The target is the LpdD-like chaperone-like domain-containing protein from Vibrio.

Target sequence: MKYELTTIRDTKITLSVCVAGDDLSLTLYGGEKGHIGAVTLGYAHNGKVNYETLSVPEHKEHFLTRNLIEYVVPQYAKTCVISCGIHWDNITQDEIEQSVQDSIKLVSRYLNDLENTLQ

Starting minibinder sequence: NSAKDSFEAIDKYLELLKKKINAEIISDIADILEKLAEEYPEKVLYYIEKLLKFIDENKKEKGRQRFMFKVFKKKLKKLRKEVKKIIEKQ

Here is the predicted structure of the unmutated complex.
């Protein structure tokens, strides 16, 4: 399933969701020229959240995937992988902040729908 | 009437937030407040301060909500600064 928002520079960001039992695979992509910049695998183990991040030398996707894992695991998934490919050339600090806000909003929209479906 | 309806929607969103913290609801309130800031800056400031207080009272949640709170608290503080400038120019 997919969720979309229009964000900075009138570009689109998309969240693609794949459900695997209790686990989630999320792909967050868009902007002007998207390419995968980071992936984080997160999982609950021994009462804590563990994660591993692989990144291409890029701006901030590893920051975003790591922080989004903590939002999703363990409350919404036992194991979650988040891949991120959101890119804008010459992005300003204000544009970075807005894109992060919109990415959180997009993930929150899915998580809220998930909770409403379970009720 | 239209402004009254918008502030009533904010009150309903705030009640929903008290039951369950949700980043989209915080974002929606902030968007409504931003649209109302020029015409109703004092009332908008009241709601900004109320929402910031709510965030501070719930900030003890580390890990799960911390990132979302940090991001939207920064957004609200920027809006507060803009609204205070509008009030000072009246």
């Amino acid at each position: 399933m997919k969720y979309e928002l229009t964000t900075i520079r009138d570009t689109k960001i998309t969240l693609s969701v794949c459900v695997a039992g209790d686990d989630l695979s999320l792909t967050l992509y868009g902007g002007e020229k998207g390419h995968i910049g980071a992936v984080t695998l997160g999982y609950a183990h021994n009462g804590k959240v563990n994660y591993e991040t692989l990144s291409v030398p890029e701006h901030k996707e590893h920051f975003l995937t790591r922080n989004l894992i903590e939002y999703v695991v363990p409350q919404y998934a036992k194991t979650c992988v988040i891949s991120c490919g959101i890119h804008w050339d010459n992005i300003t600090q204000d544009e970075i902040e807005q894109s992060v806000q919109d990415s959180i909003k997009l993930v929150s929209r899915y998580l809220n729908d998930l909770e409403n479906t379970l009720q | 009437n239209s402004a009254k309806d918008s502030f009533e929607a904010i009150d309903k969103y705030l009640e929903l937030l008290k039951k369950k913290i949700n980043a989209e609801i915080i974002s929606d309130i902030a968007d409504i407040l931003e649209k109302l800031a020029e015409e109703y800056p004092e009332k908008v400031l009241y709601y900004i301060e109320k929402l910031l207080k709510f965030i501070d009272e719930n900030k003890k949640e580390k890990g799960r909500q911390r990132f979302m709170f940090k991001v939207f608290k920064k957004k609200l503080k920027k809006l507060r600064k803009e609204v205070k400038k509008i009030i000072e120019k009246q």

All structures and binding outcomes described here are computed predictions, not measurements.

The first candidate makes two mutations in the binder, Asn22Gln and Phe67Tyr, and ranks far lower than the starting design, which remains the baseline. In the baseline, loop residue Asn22 hydrogen-bonds to the target's Asn112, while Phe67, on helix 4, sits against the target's Phe63, Leu64, Asn67, Val100 and Ile104. The variant cannot be placed reliably on the target. A hydroxyl may suit that mostly nonpolar patch poorly, but either mutation could be responsible.

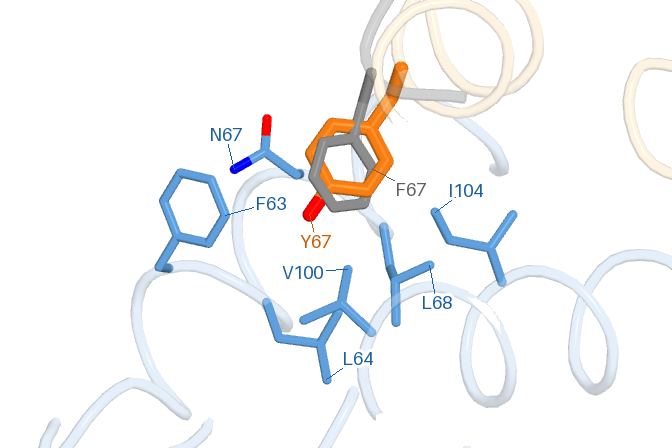
Phe67Tyr overlaid on the baseline pose near target Phe63, Leu64, Asn67, Val100 and Ile104, with the old side chain gray, the new one orange and target residues blue. Dashes in these pictures mark polar contacts in a single prediction; the text follows the consensus of the predictions, so the two can differ.

Phe72Leu, also on helix 4, has a strongly negative predicted effect. The original ring lies against the target's Gln101 and Ile104, and with leucine no dependable complex emerges. Since leucine is also hydrophobic, the ring's size or flat shape probably matters.

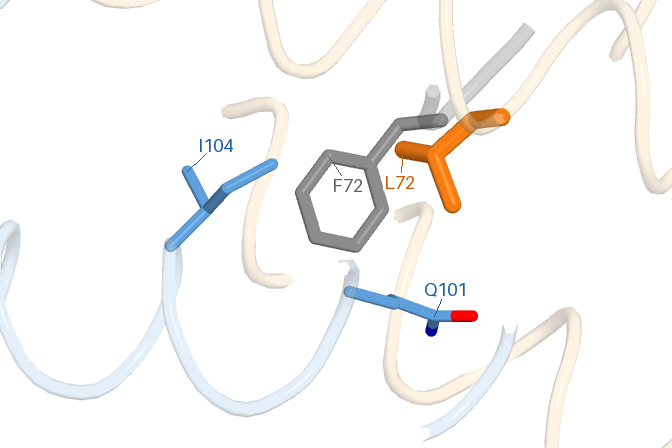
Phe72Leu beside target Gln101 and Ile104.

Arg64Tyr is far inferior by the score. This helix 4 arginine only grazes the target's Glu70, Tyr71 and Gln75, yet the variant's placement is uncertain. Such light contacts do not explain so large a loss.

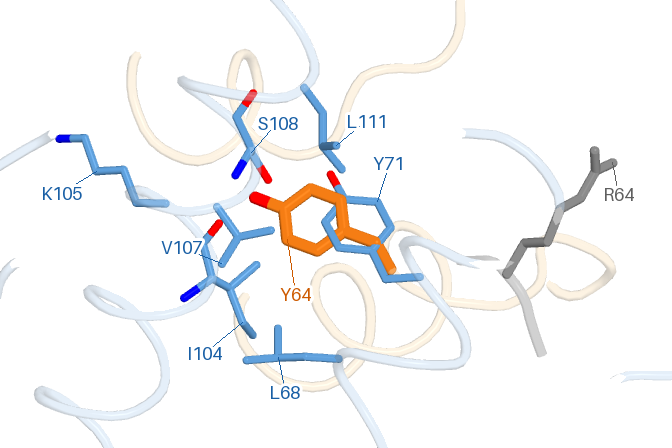
Arg64Tyr on the baseline pose, with target residues including Leu68, Tyr71 and Ile104.

Together, Leu51Met and Gln65Arg are expected to hurt greatly. The binder's Leu51, on helix 3, has no lasting contact with the target, and Gln65, on helix 4, merely brushes target Tyr71. The variant yields no trustworthy pose, and the old contacts leave the cause open.

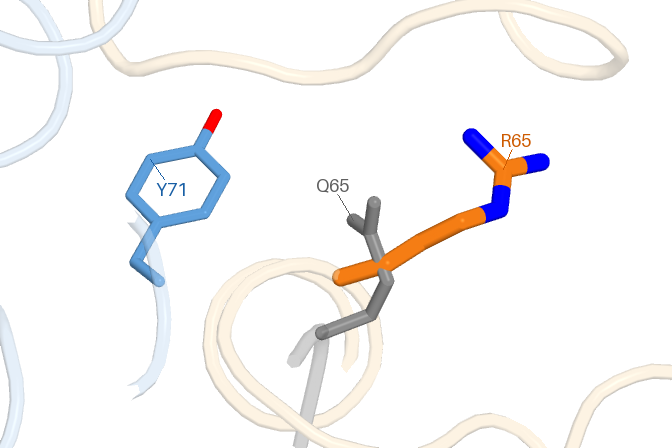
Gln65Arg superimposed on the baseline near target Tyr71.

The candidate with Lys20Asn and Asp28Trp ranks much lower. In the baseline, loop residue Lys20 forms a salt bridge with the target's Glu115, as does Asp28, on helix 2, with the target's Lys105. Both replacements are neutral, and the binder's position becomes unclear. Either lost charge pair, or tryptophan's bulk, could be the reason.

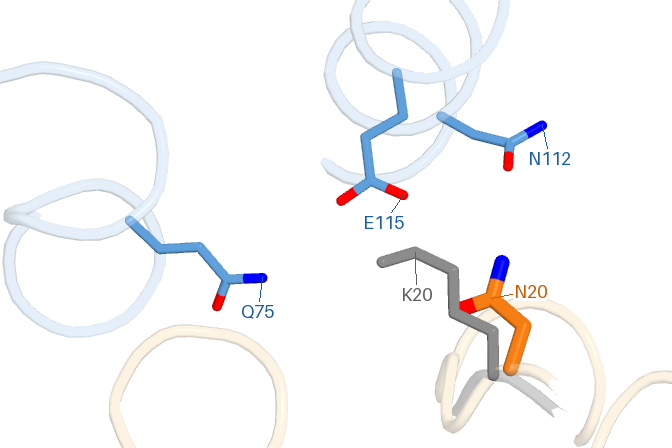
Lys20Asn on the baseline pose, near target Gln75, Asn112 and Glu115.

With Phe67Leu, the modelled interface deteriorates sharply. Phenylalanine spans the target patch from Leu64 to Ile104, whereas the leucine variant has no well-defined fit. This single mutation suggests that a smaller aliphatic group cannot fill the space the ring occupies.

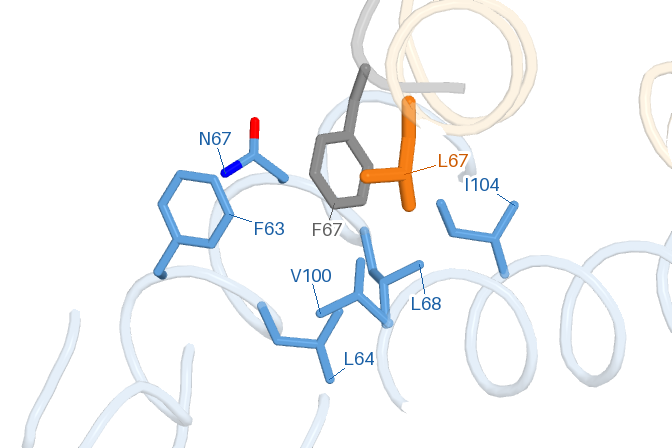
Phe67Leu laid over the baseline among target Phe63, Leu64, Asn67, Leu68, Val100 and Ile104.

Glu24Trp, on helix 2, ranks lower. Glutamate rests against the target's Lys105 and Arg109 and forms a salt bridge with the latter, while tryptophan lies against target Ser108 and Asn112. Elsewhere, binder Met68 reaches target Tyr71, but binder Phe67 loses target Phe63 and Val100, and binder Lys75 loses its hydrogen bond to target Gln101. The new packing apparently fails to repay these losses.

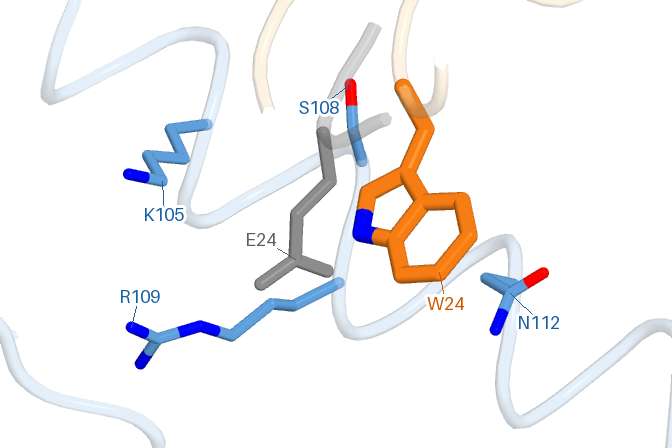
Glu24Trp with target Lys105, Ser108, Arg109 and Asn112.

The predicted effect of Lys78Val is strongly negative. From helix 4, the lysine forms salt bridges with the target's Asp94 and Glu97; with valine, no reliable arrangement is found. A short, uncharged side chain seems a poor partner for this acidic patch, and valine also favors helices less.

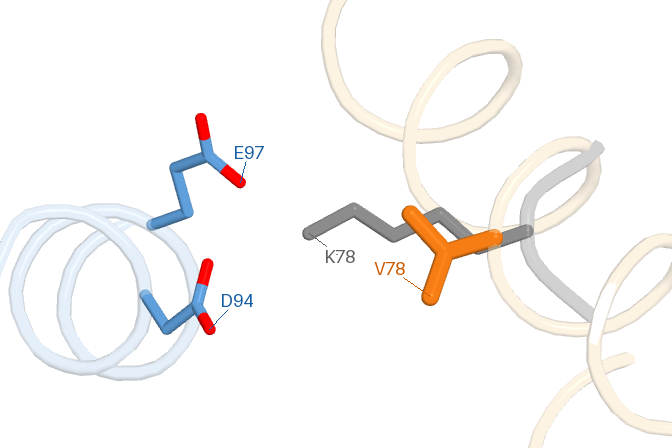
Lys78Val near target Asp94 and Glu97.

Asn22Trp with Arg64Gln ranks about level with the baseline and is not kept. Position 22 trades its hydrogen bond to target Asn112 for packing against Leu111, Asn112 and Glu115. In place of arginine's faint contacts, Gln64 hydrogen-bonds to the target backbone at Val73 and touches Pro74. Both mutations may be harmless, or their effects may cancel.

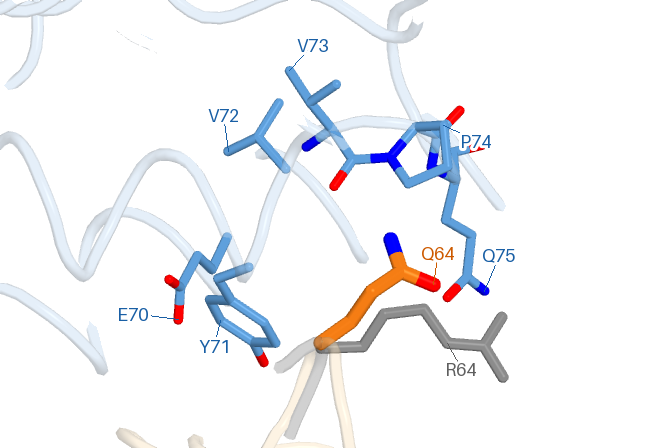
Arg64Gln alongside the target stretch from Glu70 to Gln75.

Combining Asp28Glu and Phe72Asp is expected to hurt severely. The first preserves the charge that pairs with target Lys105, although on a longer arm. The second puts a carboxylate where a ring meets target Gln101 and Ile104. No credible pose results. Burying a charge is costly, so Phe72Asp is the likelier cause, though this pair does not isolate it.

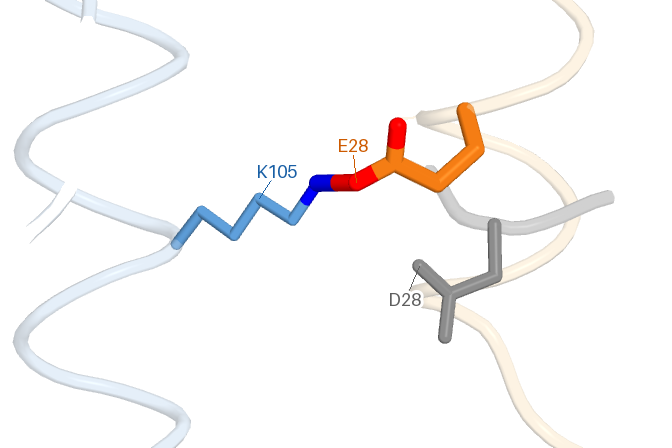
Asp28Glu next to target Lys105.

Glu24Gln with Arg66Ser is inferior by the score. Gln24 touches the target's Lys105 and Ser108 but lacks the salt bridge to Arg109, and binder Asp28 loses its bridge to target Lys105. Position 66, on helix 4, has no persistent target contact before or after, while binder Gln65 and Met68 settle against target Tyr71. Taken with Glu24Trp, this suggests that the negative charge at 24 is useful, although Arg66Ser may contribute.

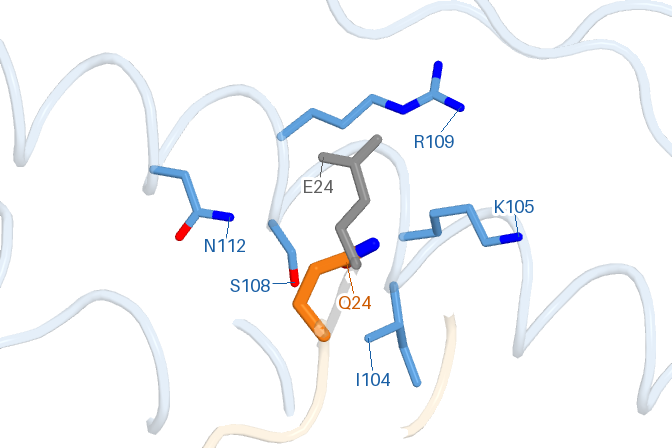
Glu24Gln with target Ile104, Lys105, Ser108, Arg109 and Asn112.

The candidate with Ser27Ala and Gln65Phe ranks much higher and becomes the baseline. Ala27, on helix 2, keeps serine's contact with target Lys105. Phe65 rests against target Tyr71, which glutamine only skims, and binder Arg64 now lies against target Gln75. Pairing aromatic rings plausibly helps, as may alanine's preference for helices, but the credit cannot be divided between them.

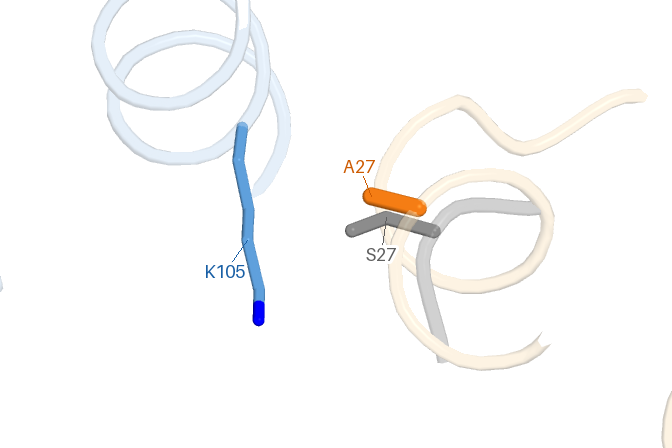
Ser27Ala beside target Lys105.

Val71Trp, on helix 4, ranks far lower than this new baseline. Valine fits against the target's Val100, Gln101 and Ile104; tryptophan exchanges the Gln101 contact for one with Glu97. Hydrogen bonds appear from the backbone of binder Ala27 to target Gln101 and from binder Asp31 to target Gln98. However, binder Phe67 loses target Val100, and binder Lys74 loses its salt bridge to target Glu97. The large ring probably crowds a close-fitting site.

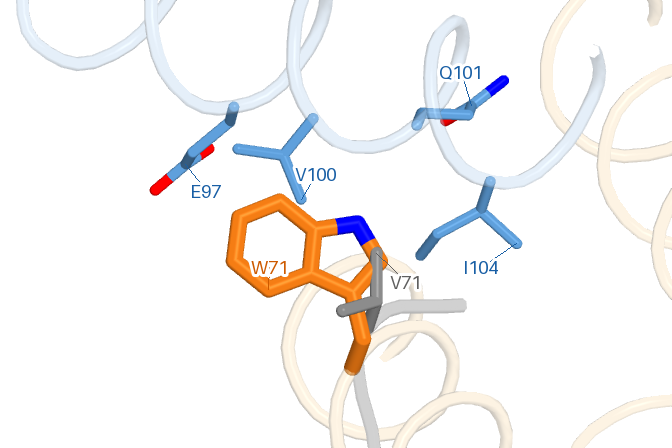
Val71Trp among target Glu97, Val100, Gln101 and Ile104.

Gly63Pro leaves the ranking essentially unchanged and is not carried forward. The glycine, on helix 4, makes only glancing contact with target Glu70, and proline has no consistent partner. This position seems to contribute little to the interface.

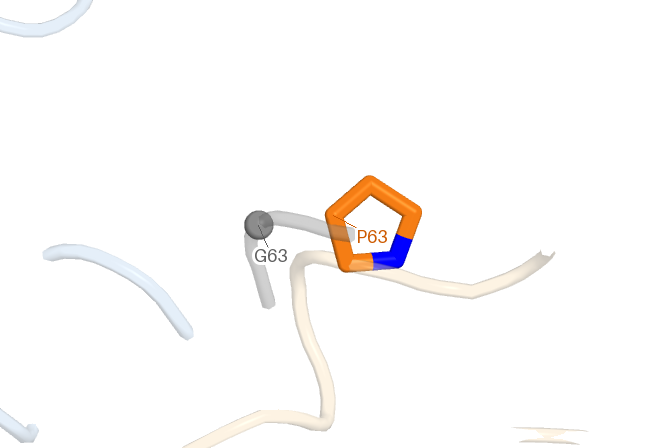
Gly63Pro, with no target residue near enough to draw.

For Arg64Val with Phe67Tyr, the predicted effect is very negative. In the baseline, Arg64 touches target Gln75 and hydrogen-bonds to target Tyr76, while Phe67 meets the target's Leu64, Asn67, Val100 and Ile104. The variant cannot be positioned with confidence. Valine's side chain cannot make that hydrogen bond, and tyrosine's hydroxyl is again suspect, but neither is tested alone.

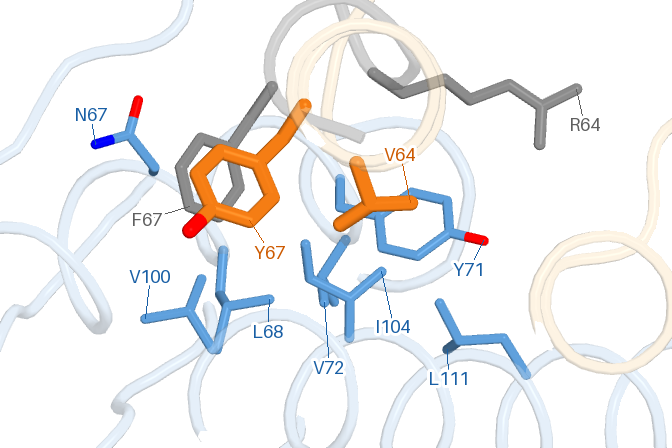
Phe67Tyr and Arg64Val on the baseline pose, with target residues including Asn67, Leu68, Tyr71 and Ile104.

Met68Gln and Val71Leu, both on helix 4, make the modelled interface deteriorate markedly. Gln68 keeps methionine's contact with target Ile104 and adds target Tyr71, while the binder's Leu71 retains target Val100 and Gln101 but loses Ile104. Binder Ala27 and Asp31 gain contacts with target Gln101, yet Asp31 also approaches the like-charged target Asp102. A poorer fit at 71, polarity at 68 and charge repulsion are all possible causes.

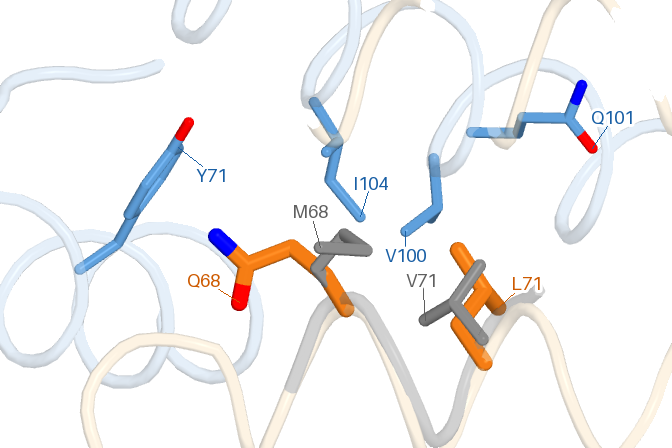
Val71Leu and Met68Gln with target Tyr71, Val100, Gln101 and Ile104.

By the score, Phe72Asn is far inferior. Asparagine hydrogen-bonds to target Gln101 but gives up the ring's packing against that residue and Ile104. Binder Ala27 again meets target Gln101, and binder Asp31 again nears target Asp102. In keeping with the leucine and aspartate variants, the broad nonpolar ring appears hard to replace.

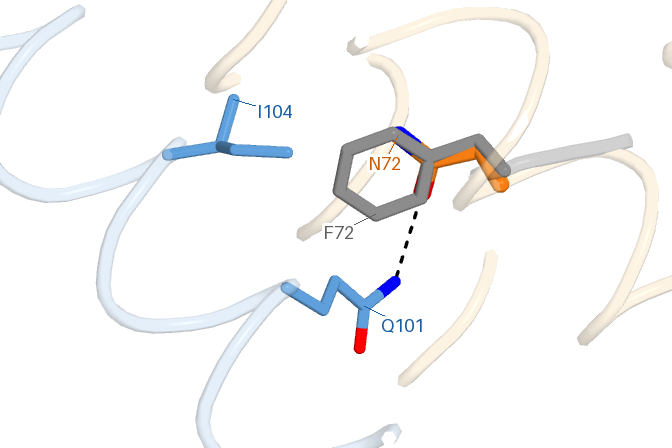
Phe72Asn near target Gln101 and Ile104.

Met68Pro is expected to help, and it joins the baseline. Proline preserves the contact with target Ile104 and adds one with target Tyr71. Binder Glu24 gains a hydrogen bond to target Asn112, while binder Phe67 loses target Val100. Proline usually disrupts helices, but here its compact nonpolar ring may fit well. Reaching Tyr71 is unlikely to be the whole explanation, since lower-ranked candidates make that contact too.

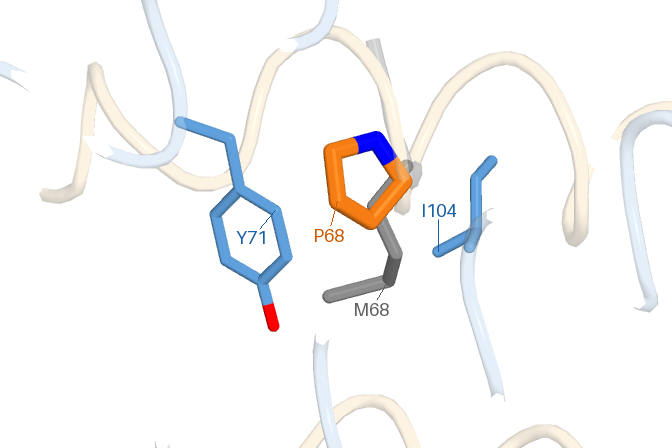
Met68Pro with target Tyr71 and Ile104.

Lys20Tyr with Glu24Arg ranks far lower and is set aside. The baseline pairs Lys20 with target Glu115, and Glu24 with target Arg109 and Asn112, whereas the variant has no convincing pose. Tyrosine removes a charge, and arginine would bring a positive one toward Arg109. Either could account for the result.

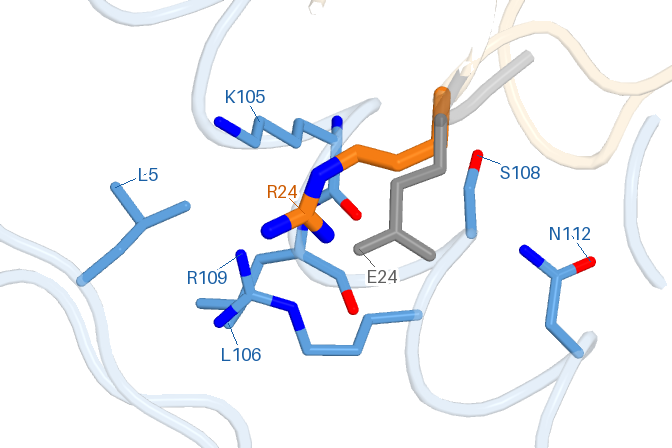
Glu24Arg overlaid on the baseline near target Lys105, Ser108, Arg109 and Asn112.

The best design overall carries Ser27Ala, Gln65Phe and Met68Pro. It ranks far higher than the starting design, and its interface is predicted with confidence.

Final sequence: NSAKDSFEAIDKYLELLKKKINAEIIADIADILEKLAEEYPEKVLYYIEKLLKFIDENKKEKGRFRFPFKVFKKKLKKLRKEVKKIIEKQ

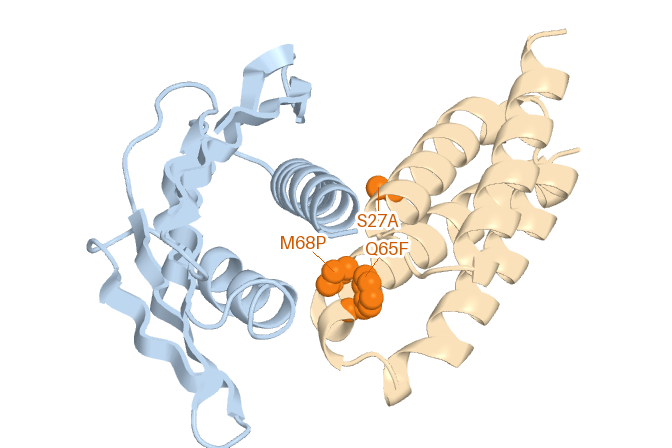
The whole final complex, with the target pale blue, the binder pale orange and the side chains changed by Ser27Ala, Gln65Phe and Met68Pro as orange spheres.

Against this target, the predictions favor a closely fitted nonpolar core on the binder's helix 4. They prefer phenylalanine at 67, against target Leu64, Asn67, Leu68 and Ile104, and at 72, against target Gln101 and Ile104. Between these rings, a small valine at 71 and a compact proline at 68 fare best among the residues tried. Phenylalanine at 65, facing target Tyr71, is favored in combination with alanine at 27.

Around that core, the predictions favor complementary charges: binder Glu24, Asp28 and Asp31 facing the target's Arg109 and Lys105, binder Lys74 and Lys78 facing its Glu97 and Asp94, and binder Lys20 and Arg64 facing its Glu115. Single mutations support keeping Glu24, Arg64 and Lys78, while the case for the others rests on paired mutations or modelled contacts. The changes to avoid are shrinking the rings at 67 and 72 or making them polar, enlarging position 71, and removing or reversing the charges of established salt bridges. A new hydrogen bond or extra packing is seldom predicted to make up for those losses.